Interviewer: The target is a cyanobacterial protein containing a nuclear transport factor 2 domain, and the binder is a nanobody.

The target sequence: MSAVQSKESIDIQGINEPRIQQYFQSLNGSDYEKTASLFAESGVMHPPFESGITGRDAILSYLHKEAIDIKAYPREAISRILEDNQTQIKVAGKVETPWFGVNVSWLFTLNENLQILDVKIKLLASPQELLSLRK

The starting nanobody: EVQLVESGGGLVQPGGSLRLSCAASGFTFNTYFMAWYRQAPGKGRELVAGIFHNGAPHYADSVKGRFTISRDNAKNTLYLQMNSLRPEDTAVYYCAALERDPDTGRPERHWGQGTLVTVSS

Here is the predicted structure of the unmutated complex.
């Protein structure tokens, strides 16, 4: 049962990838089991300023400790196909923490089964960094 | 027993500058996200600027380009340099230490007593 908003639709300009939409929808709805399930079994989450967190159980534990009351507002994305049929998606947007909002980028790498192998999360200093994703 | 003591507030003309300081004790300063908030009469507290443990700053849109947040981890002190002050910057300014409870993950704020800044022509 979601604690906050489990039904909110997420529209990200520049892509139509359901797995990335589900990542943000489940995170915003505090459905961290769903969020963690979107990763490959040995997938890695790299939060800002922290070591990578490997595996669904570790990611789930991290989200319960660090993601409470965080809302992500992805706005735009670009994607490309990598050599091994992996898909790289860079998303830019904002995150509202319990204390303030910040500009953020997410760099997802998905395997051929569209599971998240890796996501790198970075805080951005300005909206100008978001524009550089367009190349 | 977190303690935060602000200083440096006062009366200043529009266009002037002030530097606020916040002396911190009772916690491991260099691991905390630190912030300045302000509260104008009749309004709620709003974030002015924050600084991550690694020194990366964040600013509210209304002060970006005019205010600079910094920290000195050796002195357990947080600073706010305020330039090009406007009457709209008049408020009580509060130092805050922001954390999550290590057991529950719930966000917590620890506040100082505040220092008054008045910008008046």
């Amino acid at each position: 049962m979601s604690a906050v908003q489990s039904k909110e639709s997420i529209d990200i300009q520049g892509i139509n990838e359901p797995r990335i939409q589900q990542y943000f929808q489940s995170l915003n709805g505090s459905d961290y089991e769903k969020t963690a399930s979107l990763f490959a079994e040995s997938g890695v989450m790299h939060p800002p300023f922290e070591s990578g967190i490997t595996g669904r159980d570790a990611i789930l534990s991290y989200l319960h400790k660090e993601a409470i009351d965080i809302k992500a507002y992805p706005r735009e994305a670009i994607s490309r196909i990598l050599e091994d049929n992996q898909t790289q998606i860079k998303v830019a947007g904002k995150v509202e923490t319990p204390w303030f909002g910040v500009n953020v980028s997410w760099l997802f790498t998905l395997n051929e089964n569209l599971q998240i192998l890796d996501v790198k999360i970075k805080l951005l200093a300005s909206p100008q960094e978001l524009l550089s994703l367009r190349k | 027993e977190v303690q935060l003591v602000e200083s440096g507030g006062g009366l200043v003309q529009p266009g002037g500058s002030l530097r606020l300081s916040c002396a911190a004790s009772g916690f491991t300063f260099n691991t905390y996200f630190m912030a300045w908030y302000r509260q104008a009469p009749g309004k709620g507290r709003e974030l002015v600027a924050g600084i991550f443990h690694n020194g990366a700053p964040h600013y509210a849109d209304s002060v970006k380009g005019r205010f600079t947040i910094s920290r000195d981890n050796a002195k357990n002190t947080l600073y706010l340099q305020m330039n090009s002050l406007r009457p709209e910057d008049t408020a009580v300014y509060y130092c805050a230490a922001l954390e999550r409870d290590p057991d529950t993950g719930r966000p917590e704020r620890h506040w100082g007593q505040g220092t008054l800044v008045t910008v008046s022509s």

What is the site like?

Designer: It spans target residues H64 to I70, P98 to V102 and L123 to A125, plus F49, mixing charged and hydrophobic side chains. Numbering is sequential along each chain, with no antibody scheme. All the structures and changes in binding here are predictions, and none is measured.

Interviewer: The first trial makes the binder replacements F52->V + N54->I. What happens?

Designer: The modelled interface deteriorates. In CDR2, an aromatic ring and a polar amide give way to branched hydrophobic groups. Neither design is placed reliably on the target, so contacts offer no explanation. The start remains the incumbent, our best design so far.

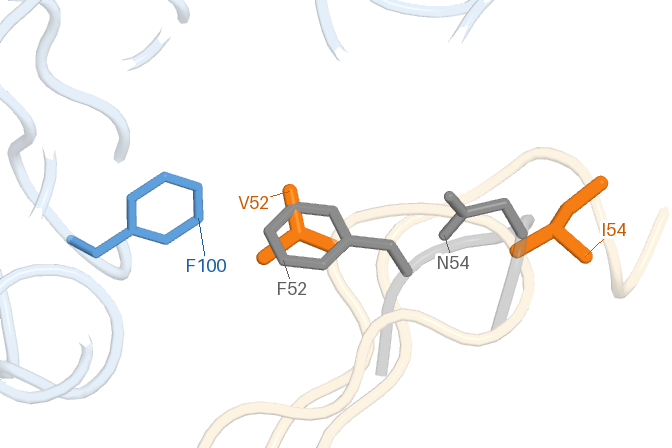
F52->V + N54->I near target F100, overlaid on the new pose, with old side chains gray, new ones orange and target residues blue. Dashes in these pictures mark polar contacts in a single prediction; the text follows the consensus of the predictions, so the two can differ.

Interviewer: What about P57->I + R109->K?

Designer: Again the modelled interface deteriorates. CDR2 loses a rigid proline, while CDR3 keeps its positive charge. The binding geometry stays uncertain, and neither replacement can be blamed alone.

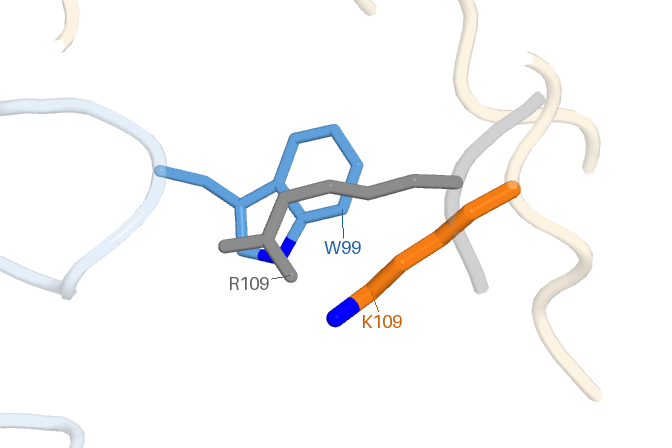
R109->K near target W99, overlaid on the new pose.

Interviewer: And P107->V + R109->V?

Designer: This pair makes the modelled interface deteriorate. Removing a proline and a charge could reshape CDR3, but there are no dependable contacts to check that against.

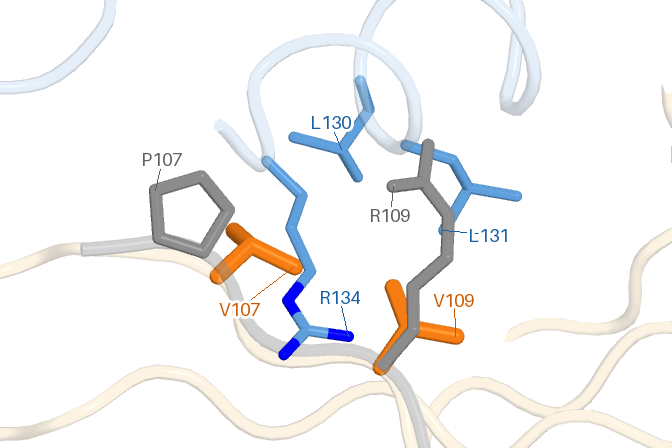
P107->V + R109->V with target L130, L131 and R134, overlaid on the new pose.

Interviewer: How does L98->Y fare?

Designer: The modelled interface deteriorates. Tyrosine may be too bulky or polar for this CDR3 position, though without a trustworthy placement that is conjecture.

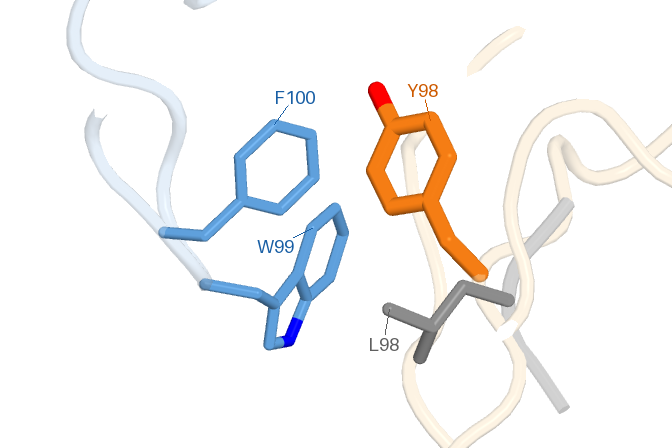
L98->Y beside target W99 and F100.

Interviewer: What does F33->L do?

Designer: With leucine replacing this CDR1 ring, the modelled interface deteriorates. The nanobody's position is still unresolved, and so is the cause.

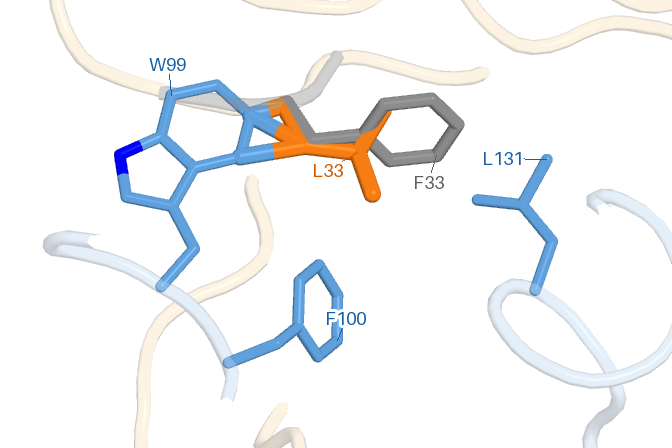
F33->L with target W99, F100 and L131, overlaid on the new pose.

Interviewer: And A56->Y?

Designer: The modelled interface improves, and this variant becomes the incumbent. The alanine version has no reliable placement, whereas Y56 in CDR2 rests against target F49 and L123 and hydrogen-bonds to the L123 backbone. Tyrosine plausibly anchors the loop by reaching hydrophobic surface that a methyl group cannot.

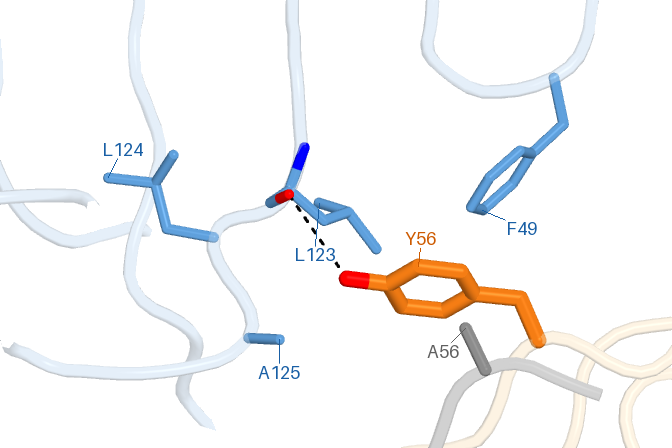
A56->Y among target F49, L123, L124 and A125.

Interviewer: With Y56 in place, what comes of T104->S?

Designer: The modelled interface is essentially unchanged, so the incumbent keeps T104. Either side chain at this CDR3 position only grazes target H64 and I68, suggesting that threonine's methyl matters little. Binder H58 loses its hydrogen bond to the target G101 backbone at no evident cost.

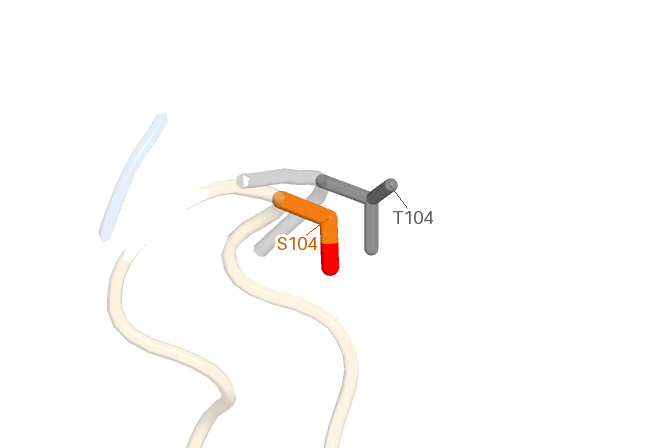
T104->S, with no target residue near enough to draw.

Interviewer: What about H58->K + L98->Y?

Designer: The modelled interface deteriorates sharply. In the incumbent, H58 in CDR2 lies against target F100 and V102 and bonds to the G101 backbone, while binder L98 meets target W99. The variant cannot be placed reliably. Lysine may suit that hydrophobic patch poorly, but L98->Y is also unfavorable alone, so their shares are unclear.

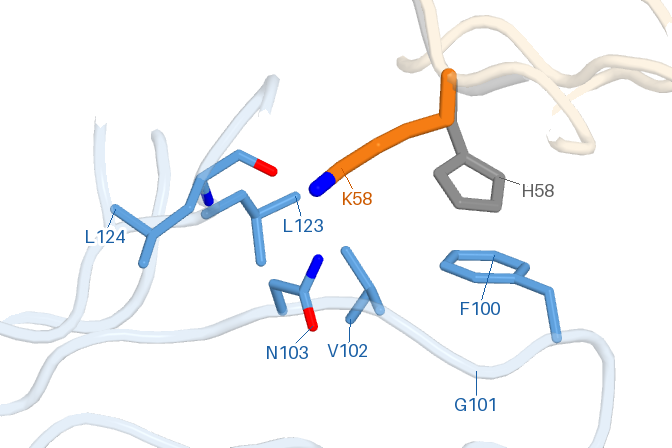
H58->K near target F100, G101 and V102, overlaid on the earlier pose.

Interviewer: And E99->K + G105->K?

Designer: Here too the modelled interface deteriorates greatly. Beforehand, these CDR3 residues make only glancing contact, E99 with target W99 and G105 with target H64, K65 and I68. Afterwards, no convincing binding geometry remains. Added positive charge near target K65 might contribute, as might a changed loop shape.

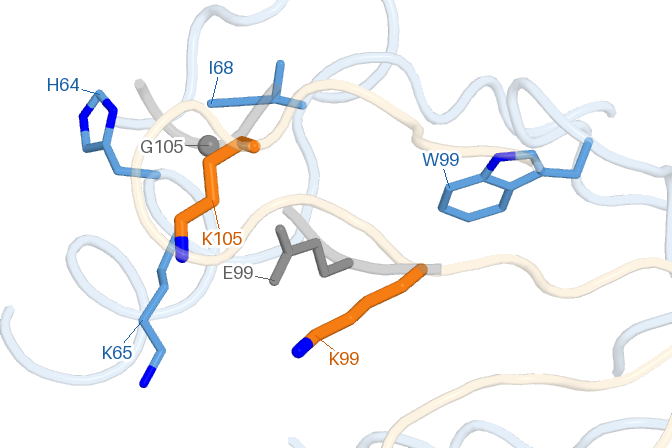
E99->K + G105->K with target H64, K65, I68 and W99.

Interviewer: How does F33->W + E99->G turn out?

Designer: The modelled interface improves, and both replacements join the incumbent. Binder F33 contacts target F100, whereas the larger W33 also reaches T97 and W99. G99, like the glutamate, just brushes target W99.

Elsewhere, binder F52 takes over contact with target V102 from H58, binder H53 meets target F49, and Y56 bonds to the target L124 backbone. Broader packing or a more flexible CDR3 could explain the gain, but the trial does not separate them.

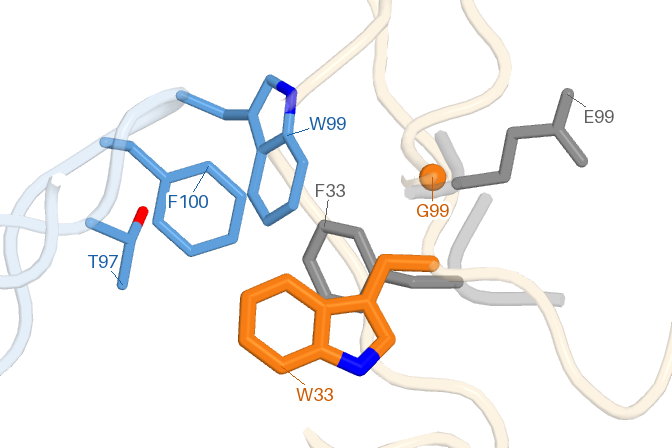
F33->W + E99->G beside target T97, W99 and F100.

Interviewer: What follows from N54->Y + R109->I?

Designer: A large deterioration of the modelled interface. Binder position 54 still contacts target F49, and 109 still contacts target W99. However, binder F52 loses F49, and the backbone of binder E108 loses its hydrogen bond to W99. The replacements may disturb their neighbors while keeping their own partners.

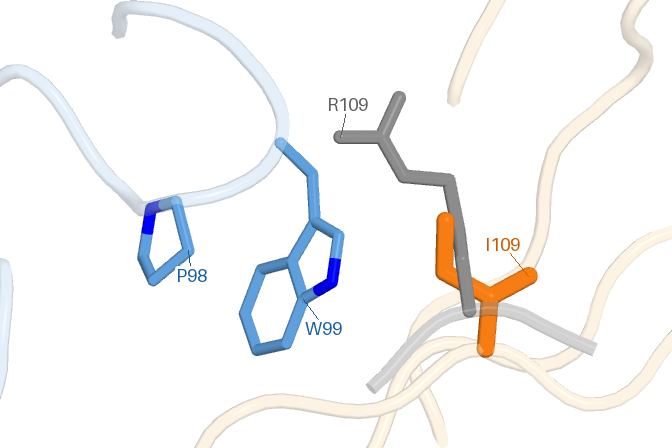
R109->I beside target P98 and W99.

Interviewer: And W33->I + G105->W + R109->E?

Designer: Together they improve the modelled interface, and all three are carried forward. I33 keeps target W99 and F100 but gives up T97. W105 leans on target K65, which glycine only skims, and E109 lies against W99 as arginine does.

Binder R100 shifts its packing from target W99 to I68, and H58 takes back target V102 from F52. Y56 trades its backbone bond at target L124 for one at L123. A broad ring suits lysine's hydrocarbon stem, so W105 may help, but no replacement earns individual credit.

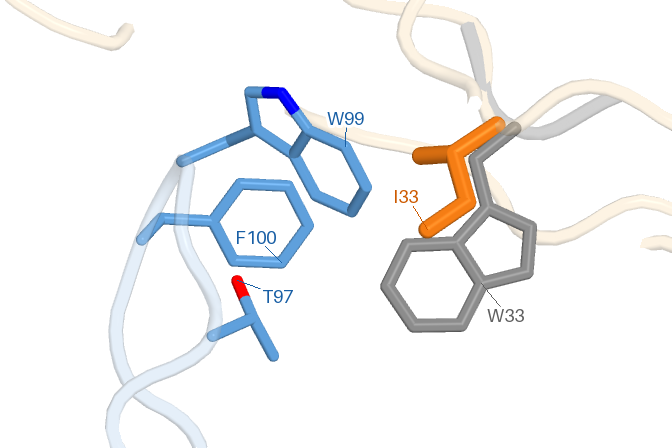
W33->I beside target T97, W99 and F100.

Interviewer: What about N54->L + R100->H + W105->E?

Designer: The modelled interface deteriorates severely. The incumbent's R100 forms a salt bridge with target E66, packs against E66 and I68, and hydrogen-bonds to both backbones. Binder N54 touches target F49, and W105 covers target K65. The variant has no dependable placement. Histidine, shorter and mostly neutral, probably cannot reproduce arginine's network, though the other replacements may also matter.

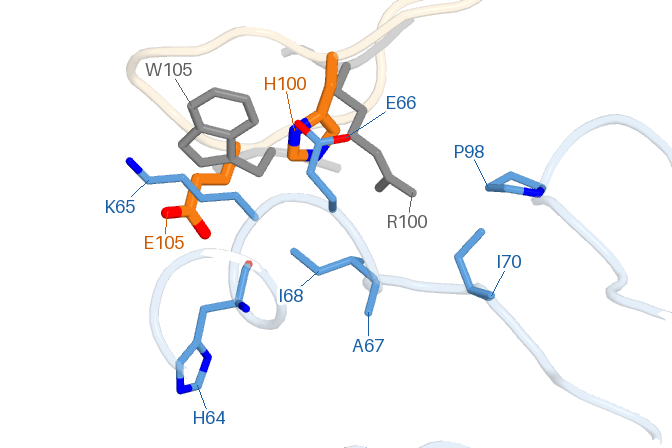
R100->H + W105->E near target K65, E66 and I68, overlaid on the earlier pose.

Interviewer: And L98->Q + R100->Q + P107->Y?

Designer: The modelled interface deteriorates by a wide margin. Alongside the R100 network, the incumbent has L98 against target W99 and F100, and P107 against target D69, P98 and W99. After the replacements, its position becomes uncertain. CDR3 loses a hydrophobic group, a charge and a backbone constraint at once, and any could be responsible.

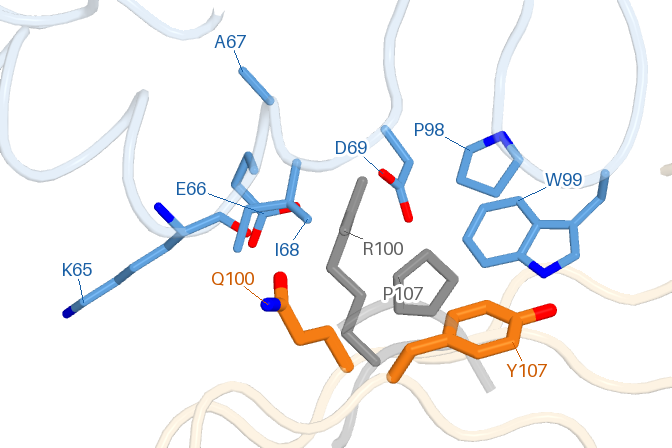
R100->Q + P107->Y near target E66, I68, D69, P98 and W99, overlaid on the earlier pose.

Interviewer: What does G99->K do?

Designer: The modelled interface deteriorates, so glycine stays. G99 hardly reaches target W99, and lysine makes only faint contact with target P98 and W99, while the nanobody sits differently. A long, charged side chain may disturb CDR3 while adding little packing.

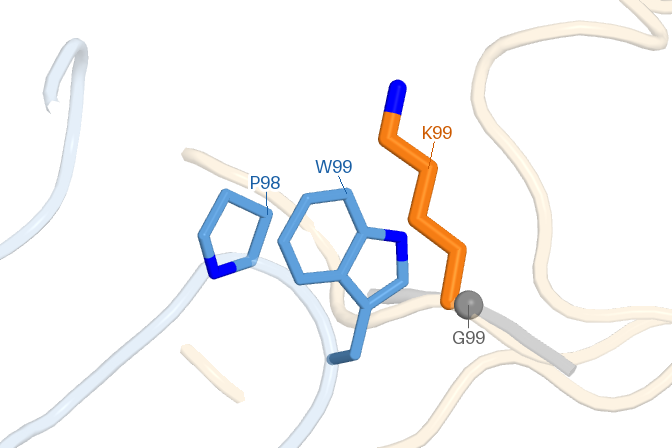
G99->K near target P98 and W99, overlaid on the new pose.

Interviewer: Which design comes out best overall?

Designer: The one carrying F33->I + A56->Y + E99->G + G105->W + R109->E. Its modelled interface improves greatly over the start, although confidence in that interface is moderate.

Its sequence: EVQLVESGGGLVQPGGSLRLSCAASGFTFNTYIMAWYRQAPGKGRELVAGIFHNGYPHYADSVKGRFTISRDNAKNTLYLQMNSLRPEDTAVYYCAALGRDPDTWRPEEHWGQGTLVTVSS

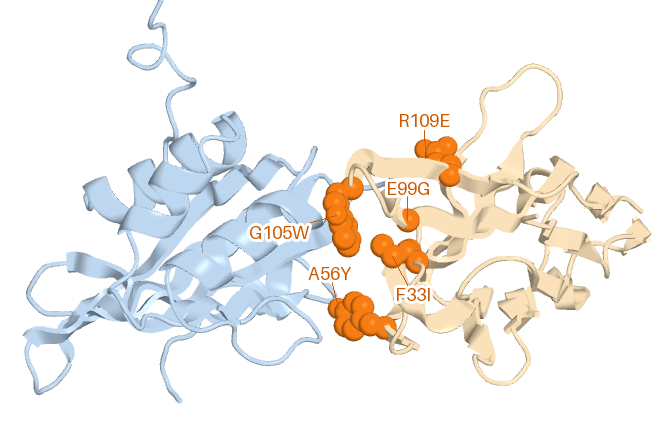
The whole final complex, with the target pale blue, the binder pale orange and side chains that differ from the start as orange spheres.

Interviewer: What does this target want from a binder?

Designer: The predictions favor covering its hydrophobic loop residues while hydrogen-bonding to nearby backbone. The clearest case is tyrosine at binder position 56, against target F49 and L123, with binder F52, H53 and N54 also gathered around F49. Target W99 and F100 are surrounded by largely hydrophobic partners, including binder I33, L98, P107 and framework L47. Binder H58 and framework Y37 bond to the backbones of target G101 and W99, respectively.

At the charged edge, the favored design offers arginine at 100 to target E66 and tryptophan at 105 to target K65. Support for those, as for I33 and E109, comes only from combined replacements.

The predictions favor glycine over lysine at binder 99, and leucine over tyrosine at 98. More tentatively, they argue against lysine at 58 or 105, larger hydrophobic groups at 54, and giving up R100 or P107.